The starting design was an antibody Fv, with variable domains VH and VL, directed against a flagellar FlbD family protein from Actinomycetota. All structures and binding effects described here are predictions from computation, not measurements.

Target sequence: MIMLTRLSGQAFALNSDLIERAEATPDTVVTLVDGTKHVVSESVAEVAQRVKSFRASVLALATDFEADQGGVPSLRLLPSDPAGN

Starting design: VH: DVQLQESGPSLVKPSQTLSLTCSVTGDSITNDIWSWIRKFPGNRLEYMGYVFDEDTLYYNPSLKSRISITRDTSKNQYYLDLNSVTTEDTATYYCANHPFDYWGQGTLVTVSA VL: DIVLTQSPATLSVTPGNSVSLSCRASQSVESSLHWYQQKSHESPRLLIKYASERASGIPSRFSGSGSGTDFTLSINSVETEDFGMYFCQQSKERPLTFGGGTKLEIK

Residues are numbered sequentially along each chain, without an antibody numbering scheme. Binder residues carry the label VH or VL, and all others belong to the target.

The Fv sat across several target strands and their adjoining loops. In CDR-H1, VH Asn31 lay against Thr36 and formed a backbone hydrogen bond with Lys37, VH Asp32 made a salt bridge to Lys37, and VH Ile33 rested on Val29, Lys37 and Val39. In CDR-H2, VH Tyr50 hydrogen-bonded to Asp27, while VH Thr56 touched Leu7 and Val39. From CDR-H3, VH His98 hydrogen-bonded to Thr25 and Lys37, VH Pro99 lay against Thr25, and VH Asp101 paired with Arg21.

On the other chain, VL Tyr50 in CDR-L2 met Glu23. CDR-L3 faced the target loop from Thr25 to Asp27, with VL Ser91 against Thr25 and VL Arg94 lying on Pro26 and forming a salt bridge to Asp27. Each variant was made from, and compared with, the best design so far, called the reference.

## Variant 1: VL position 50

Mutation of VL Tyr50 to Leu was predicted to be neutral. The tyrosine had rested against target Glu23 and hydrogen-bonded to it, whereas leucine, which has no polar group, made no lasting contact. VH His98 meanwhile settled against Thr25. The Glu23 interaction appeared to contribute little, and the reference stayed the same.

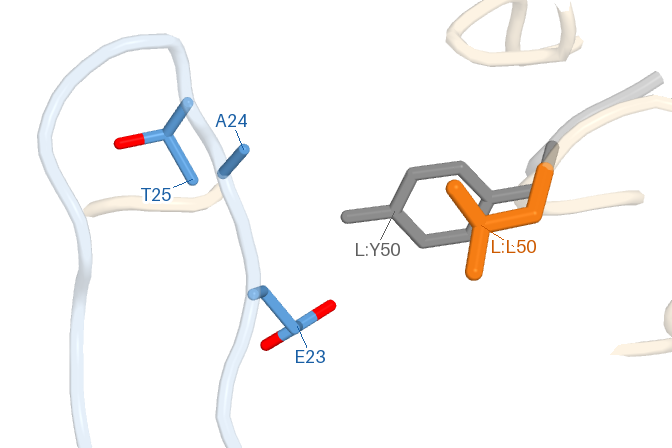
VL Tyr50 to Leu beside target Glu23, Ala24 and Thr25, with the old side chain in gray, the new one in orange and target residues in blue. Throughout, dashed lines are the polar contacts of just the one model drawn; a bond that most other predictions lack is treated as absent in the text.

## Variant 2: VH position 32 and VL position 96

Together, VH Asp32 to Phe and VL Leu96 to Tyr were predicted to be deleterious. The aspartate had formed a salt bridge with target Lys37, and the leucine had grazed Thr25 and Pro26. The variant could not be placed on the target with confidence, so its contacts were unknown. Loss of the charge pair and crowding by an aromatic ring were both possible causes. Neither mutation was kept.

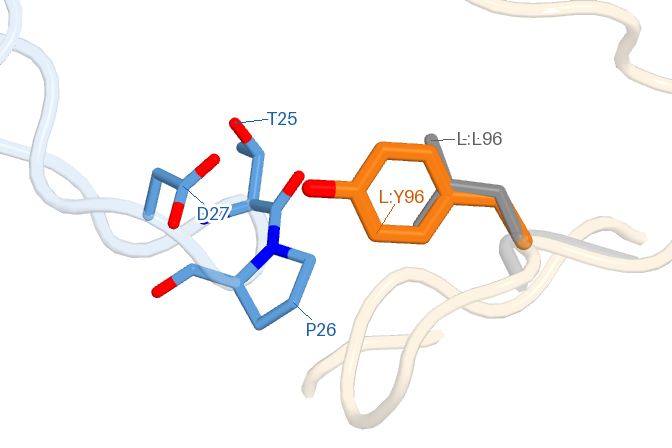
VL Leu96 to Tyr near target Thr25, Pro26 and Asp27, with the variant laid onto the reference pose.

## Variant 3: VL positions 91 and 94

Combining VL Ser91 to Ala with VL Arg94 to Trp gave a large predicted gain. Alanine lay against target Thr25, as serine had. Tryptophan gave up the salt bridge to Asp27, but it covered both Pro26 and Asp27 and hydrogen-bonded to the latter. VH His98 also came to rest against Thr25, while losing its bond to that residue's backbone.

An indole offers a broad face to a proline ring and an NH to a carboxylate, which may have suited this loop better than a flexible arginine. The two mutations were not tested separately, however, so the gain belonged to the pair. This variant became the reference.

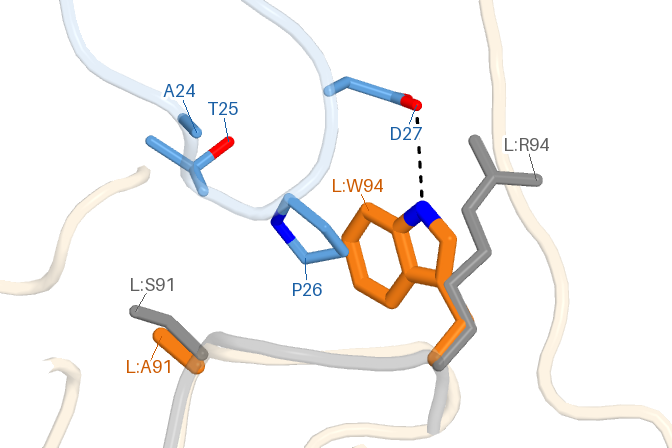
VL Arg94 to Trp and VL Ser91 to Ala beside target Ala24, Thr25, Pro26 and Asp27.

## Variant 4: VL position 96

Predicted binding was improved by VL Leu96 to Ile. Leucine had only brushed target Thr25 and Pro26, but isoleucine sat firmly against Pro26. Because the two side chains are isomers, the benefit probably came from shape, with branching nearer the backbone placing nonpolar surface where the proline could meet it. The mutation was carried forward.

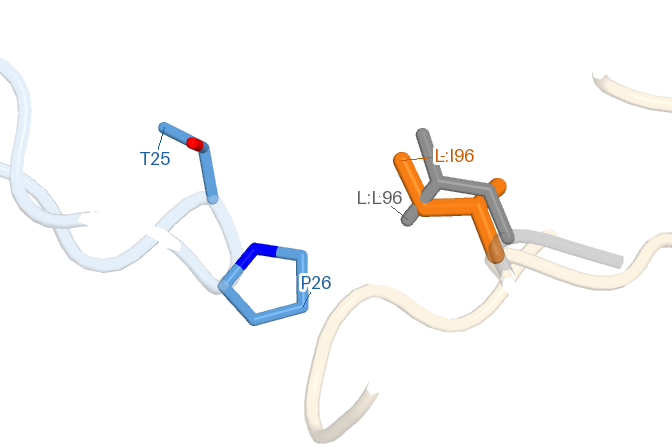
VL Leu96 to Ile next to target Thr25 and Pro26.

## Variant 5: VH position 56 and VL position 93

The pairing of VH Thr56 to Lys with VL Glu93 to Phe was strongly disfavored by the calculation. Threonine had nestled against target Leu7 and Val39, and lysine held no stable contact in its place. VL Phe93 only skimmed Pro26, like the glutamate before it. The contacts suggested that a long, charged side chain fitted poorly at the nonpolar patch, although the phenylalanine could have shared the blame. Both mutations were dropped.

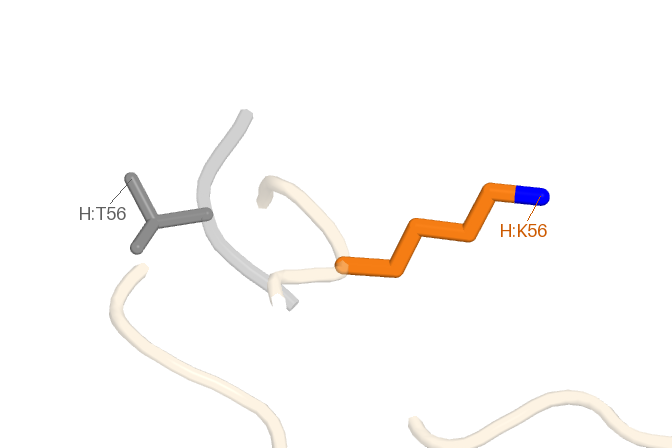
VH Thr56 to Lys, with the reference binder laid onto the new pose and no target residue close enough to be drawn.

## Variant 6: VH position 33

Shortening VH Ile33 to Val was predicted to be tolerated. Valine kept the contact with target Lys37 but no longer reached Val29 or Val39. The extra reach of isoleucine therefore seemed dispensable in this setting. With no advantage to valine, isoleucine remained.

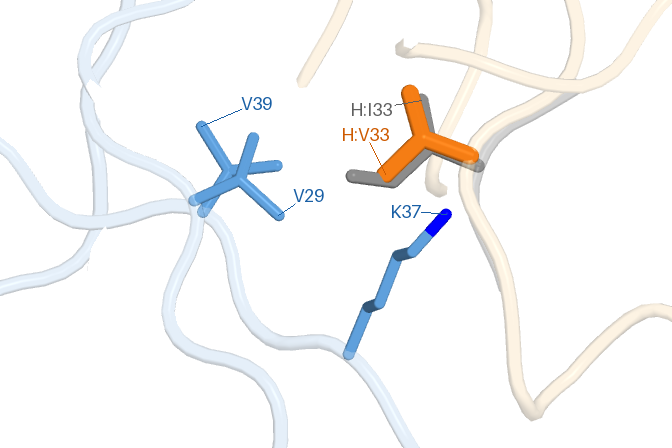
VH Ile33 to Val facing target Val29, Lys37 and Val39.

## Variant 7: VL position 93

With VL Glu93 changed to Ser, predicted binding was unchanged. Both residues made only glancing contact with target Pro26. Removing a charge and shortening the side chain without effect suggested a position at the margin of the interface. The reference was retained.

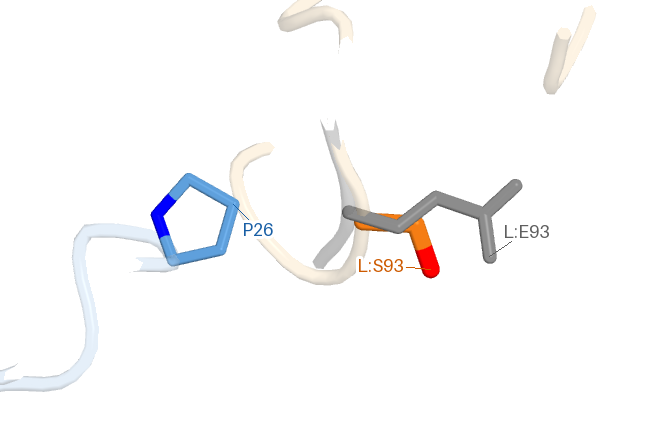
VL Glu93 to Ser near target Pro26.

## Variant 8: VH positions 56 and 98

A predicted loss followed when VH Thr56 to Glu was combined with VH His98 to Tyr. Glutamate left target Leu7 and Val39 and lay against Arg6, without forming a salt bridge. Tyrosine preserved the hydrogen bonds to Thr25 and Lys37 and also reached Val29. Nearby, VH Phe52 lost Val39, VH Tyr50 gained it, and VH Pro99 met Lys37.

The new contacts evidently did not make up for the disturbance. Withdrawal from the nonpolar patch was a plausible cause, but the effect of the tyrosine could not be separated from it. The variant was set aside.

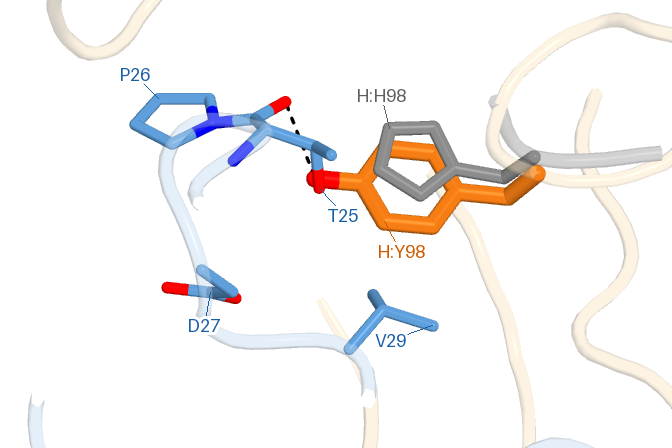
VH His98 to Tyr among target Thr25, Pro26, Asp27 and Val29.

## Variant 9: VH position 31

Replacing VH Asn31 with Arg was predicted to be beneficial. In the reference, asparagine contributed only its backbone hydrogen bond to target Lys37. Arginine kept that bond and added a salt bridge to Asp34, along with hydrogen bonds to the Asp34 backbone and to Thr36. Its length and its guanidinium group probably let it use polar partners that asparagine had left unengaged. This variant became the reference.

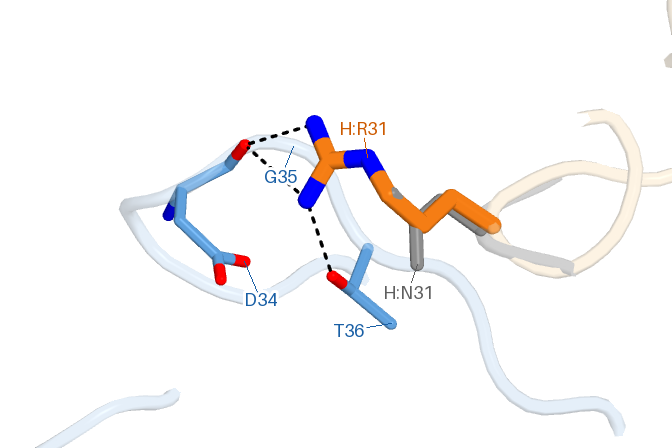
VH Asn31 to Arg beside target Asp34, Gly35 and Thr36.

## Variant 10: VH position 56

On its own, VH Thr56 to His was predicted to be highly damaging. Histidine stayed against target Leu7, hydrogen-bonded to its backbone and reached Arg6, but it lost Val39. The added hydrogen bond was thus no guarantee of improvement. The ring may have been too bulky for the space, a reading consistent with the earlier variants carrying lysine and glutamate here. Threonine was kept.

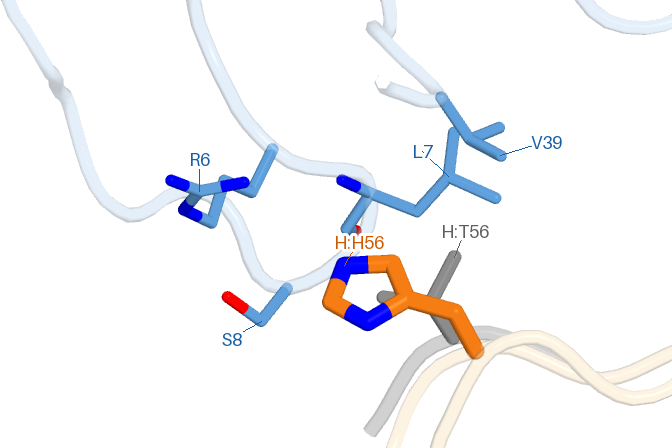
VH Thr56 to His near target Arg6, Leu7, Ser8 and Val39.

## Variant 11: VH position 33

Predicted binding was reduced by VH Ile33 to Met. Methionine maintained contact with target Val29 and Val39 but lost Lys37, the reverse of what the tolerated valine had done. Taken together, the two variants suggested that contact with Lys37, or the rigid β-branched shape shared by isoleucine and valine, mattered most here. The reference did not change.

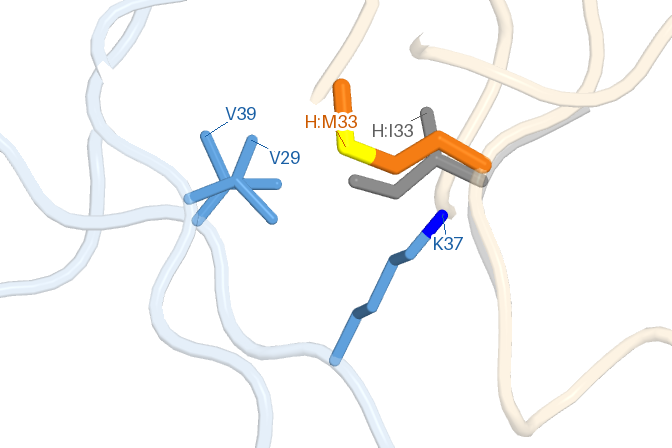
VH Ile33 to Met facing target Val29, Lys37 and Val39.

## Variant 12: VL position 50

The calculation neither favored nor disfavored VL Tyr50 to Met. Like leucine before it, methionine gave up the hydrogen bond and contact with target Glu23 and found no other steady partner. This supported the inference that the binder depended little on Glu23. Tyrosine stayed in place.

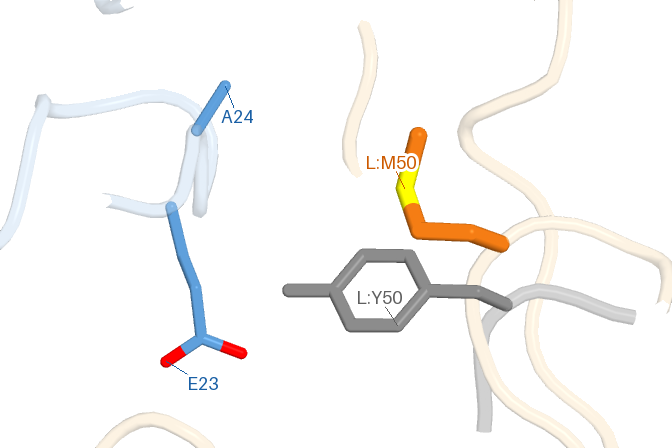
VL Tyr50 to Met beside target Glu23 and Ala24.

## Variant 13: VH position 56

The mutation VH Thr56 to Ser was predicted to be neutral. Serine still touched target Leu7 but lost Val39. Its neighbors picked up contacts: VH Tyr50 with Val39, VH Phe52 with His38, and VH Asp55 with Ser8. Since serine and histidine both lost Val39, that loss alone could not explain the histidine result. Small size seemed the likelier requirement, perhaps because it let CDR-H2 lie close to the target. The reference kept its threonine.

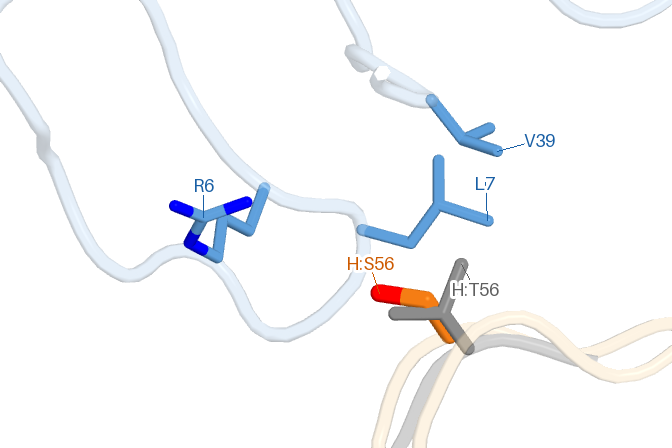
VH Thr56 to Ser near target Arg6, Leu7 and Val39.

## Variant 14: VH position 50

Changing VH Tyr50 to Phe produced a large predicted loss. Tyrosine had lain against target Asp27 and hydrogen-bonded to it, whereas phenylalanine only grazed Asp27 and Leu7. The residues differ by just a hydroxyl group, so the bond to Asp27 was very probably important, perhaps because it satisfied a carboxylate partly shielded from water. The mutation was discarded.

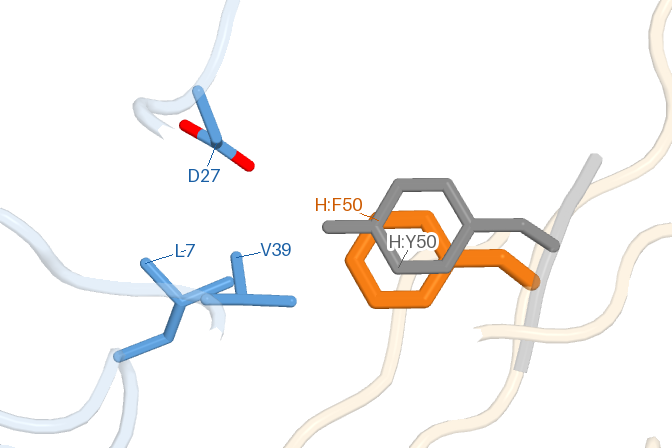
VH Tyr50 to Phe among target Leu7, Asp27 and Val39.

## Variant 15: VH positions 50 and 52

Introduced together, VH Tyr50 to Thr and VH Phe52 to Gly were predicted to be strongly deleterious. Neither new residue held a contact, so the tyrosine's bond to target Asp27 and the phenylalanine's contact with Val39 both disappeared. VH Arg31 also lost its bond to Thr36, and VH Thr56 lost Val39, although VH Asp53 gained a salt bridge to Arg6.

Threonine has a hydroxyl but was presumably too short to deliver it to Asp27. Because losing the tyrosine hydroxyl alone had been so costly, this variant could not establish the value of VH Phe52. The reference stood.

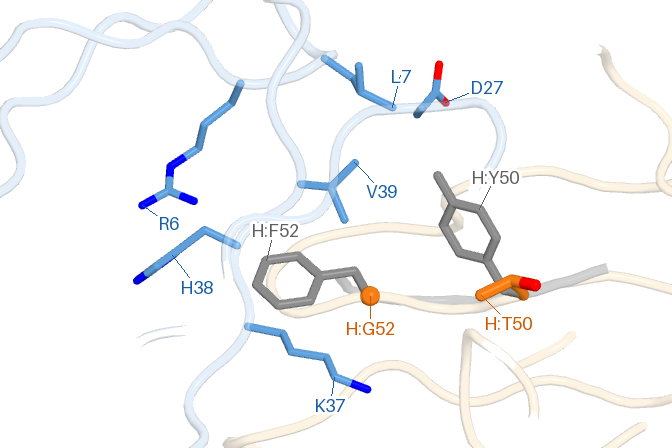
VH Tyr50 to Thr and VH Phe52 to Gly facing target Arg6, Leu7, Asp27, Lys37, His38 and Val39.

## Variant 16: VH positions 56 and 99

Predicted binding was greatly reduced by VH Thr56 to Arg together with VH Pro99 to Ser. Arginine touched target Leu7 but not Val39, and serine lost the contact that proline had made with Thr25. VH His98 lost its backbone hydrogen bond to Lys37, while VH Phe52 gained contact with His38. Excess bulk in CDR-H2, a loosened CDR-H3, or both could have been responsible. Neither mutation was adopted.

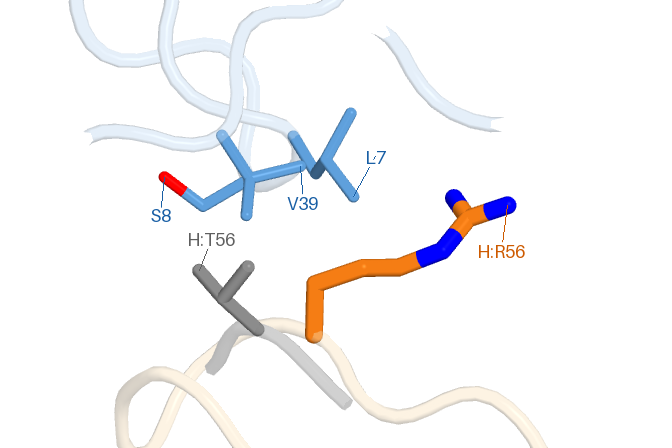
VH Thr56 to Arg near target Leu7, Ser8 and Val39.

## The resulting design

The best design was variant 9, which carried VH Asn31 to Arg, VL Ser91 to Ala, VL Arg94 to Trp and VL Leu96 to Ile. Its interface was modelled with confidence, and its predicted binding was much improved over that of the starting design.

Final design: VH: DVQLQESGPSLVKPSQTLSLTCSVTGDSITRDIWSWIRKFPGNRLEYMGYVFDEDTLYYNPSLKSRISITRDTSKNQYYLDLNSVTTEDTATYYCANHPFDYWGQGTLVTVSA VL: DIVLTQSPATLSVTPGNSVSLSCRASQSVESSLHWYQQKSHESPRLLIKYASERASGIPSRFSGSGSGTDFTLSINSVETEDFGMYFCQQAKEWPITFGGGTKLEIK

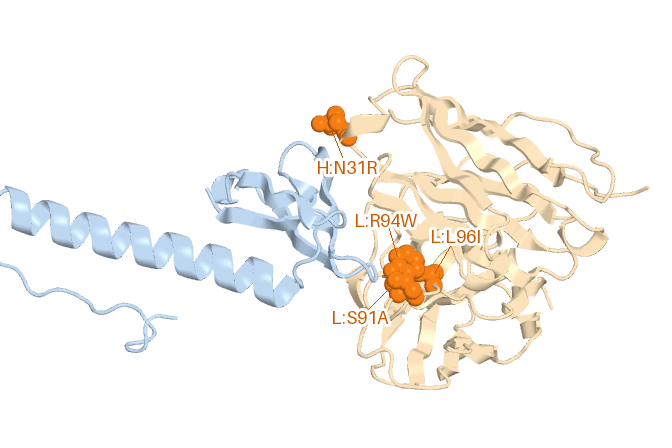
The whole final complex, with the target in pale blue, the binder in pale orange and side chains that differ from the start as orange spheres.

## What this target wants from a binder

The predictions favored close coverage of the target loop from Thr25 to Asp27. Asp27 called for the hydroxyl of VH Tyr50, and Pro26 was well served by VL Ile96 and by VL Trp94, the latter introduced along with the small VL Ala91. VH His98 and VH Pro99 held Thr25, though neither was tested alone.

Along the target stretch from Asp34 to Val39, the calculation favored a long, positive hydrogen-bond donor, VH Arg31, reaching Asp34 and Thr36. It also preferred a β-branched nonpolar residue at VH position 33 against Lys37, next to the salt bridge from VH Asp32. Beside Leu7 and Val39, VH position 56 did best with a small residue, threonine or serine. VL positions 50 and 93 appeared more permissive.

The changes to avoid, by these predictions, were removal of the VH Tyr50 hydroxyl, methionine at VH position 33, and histidine at VH position 56. Long, charged residues at that last position were also suspect, as were aromatics at VH position 32 and VL position 96, but these were seen only in paired mutations.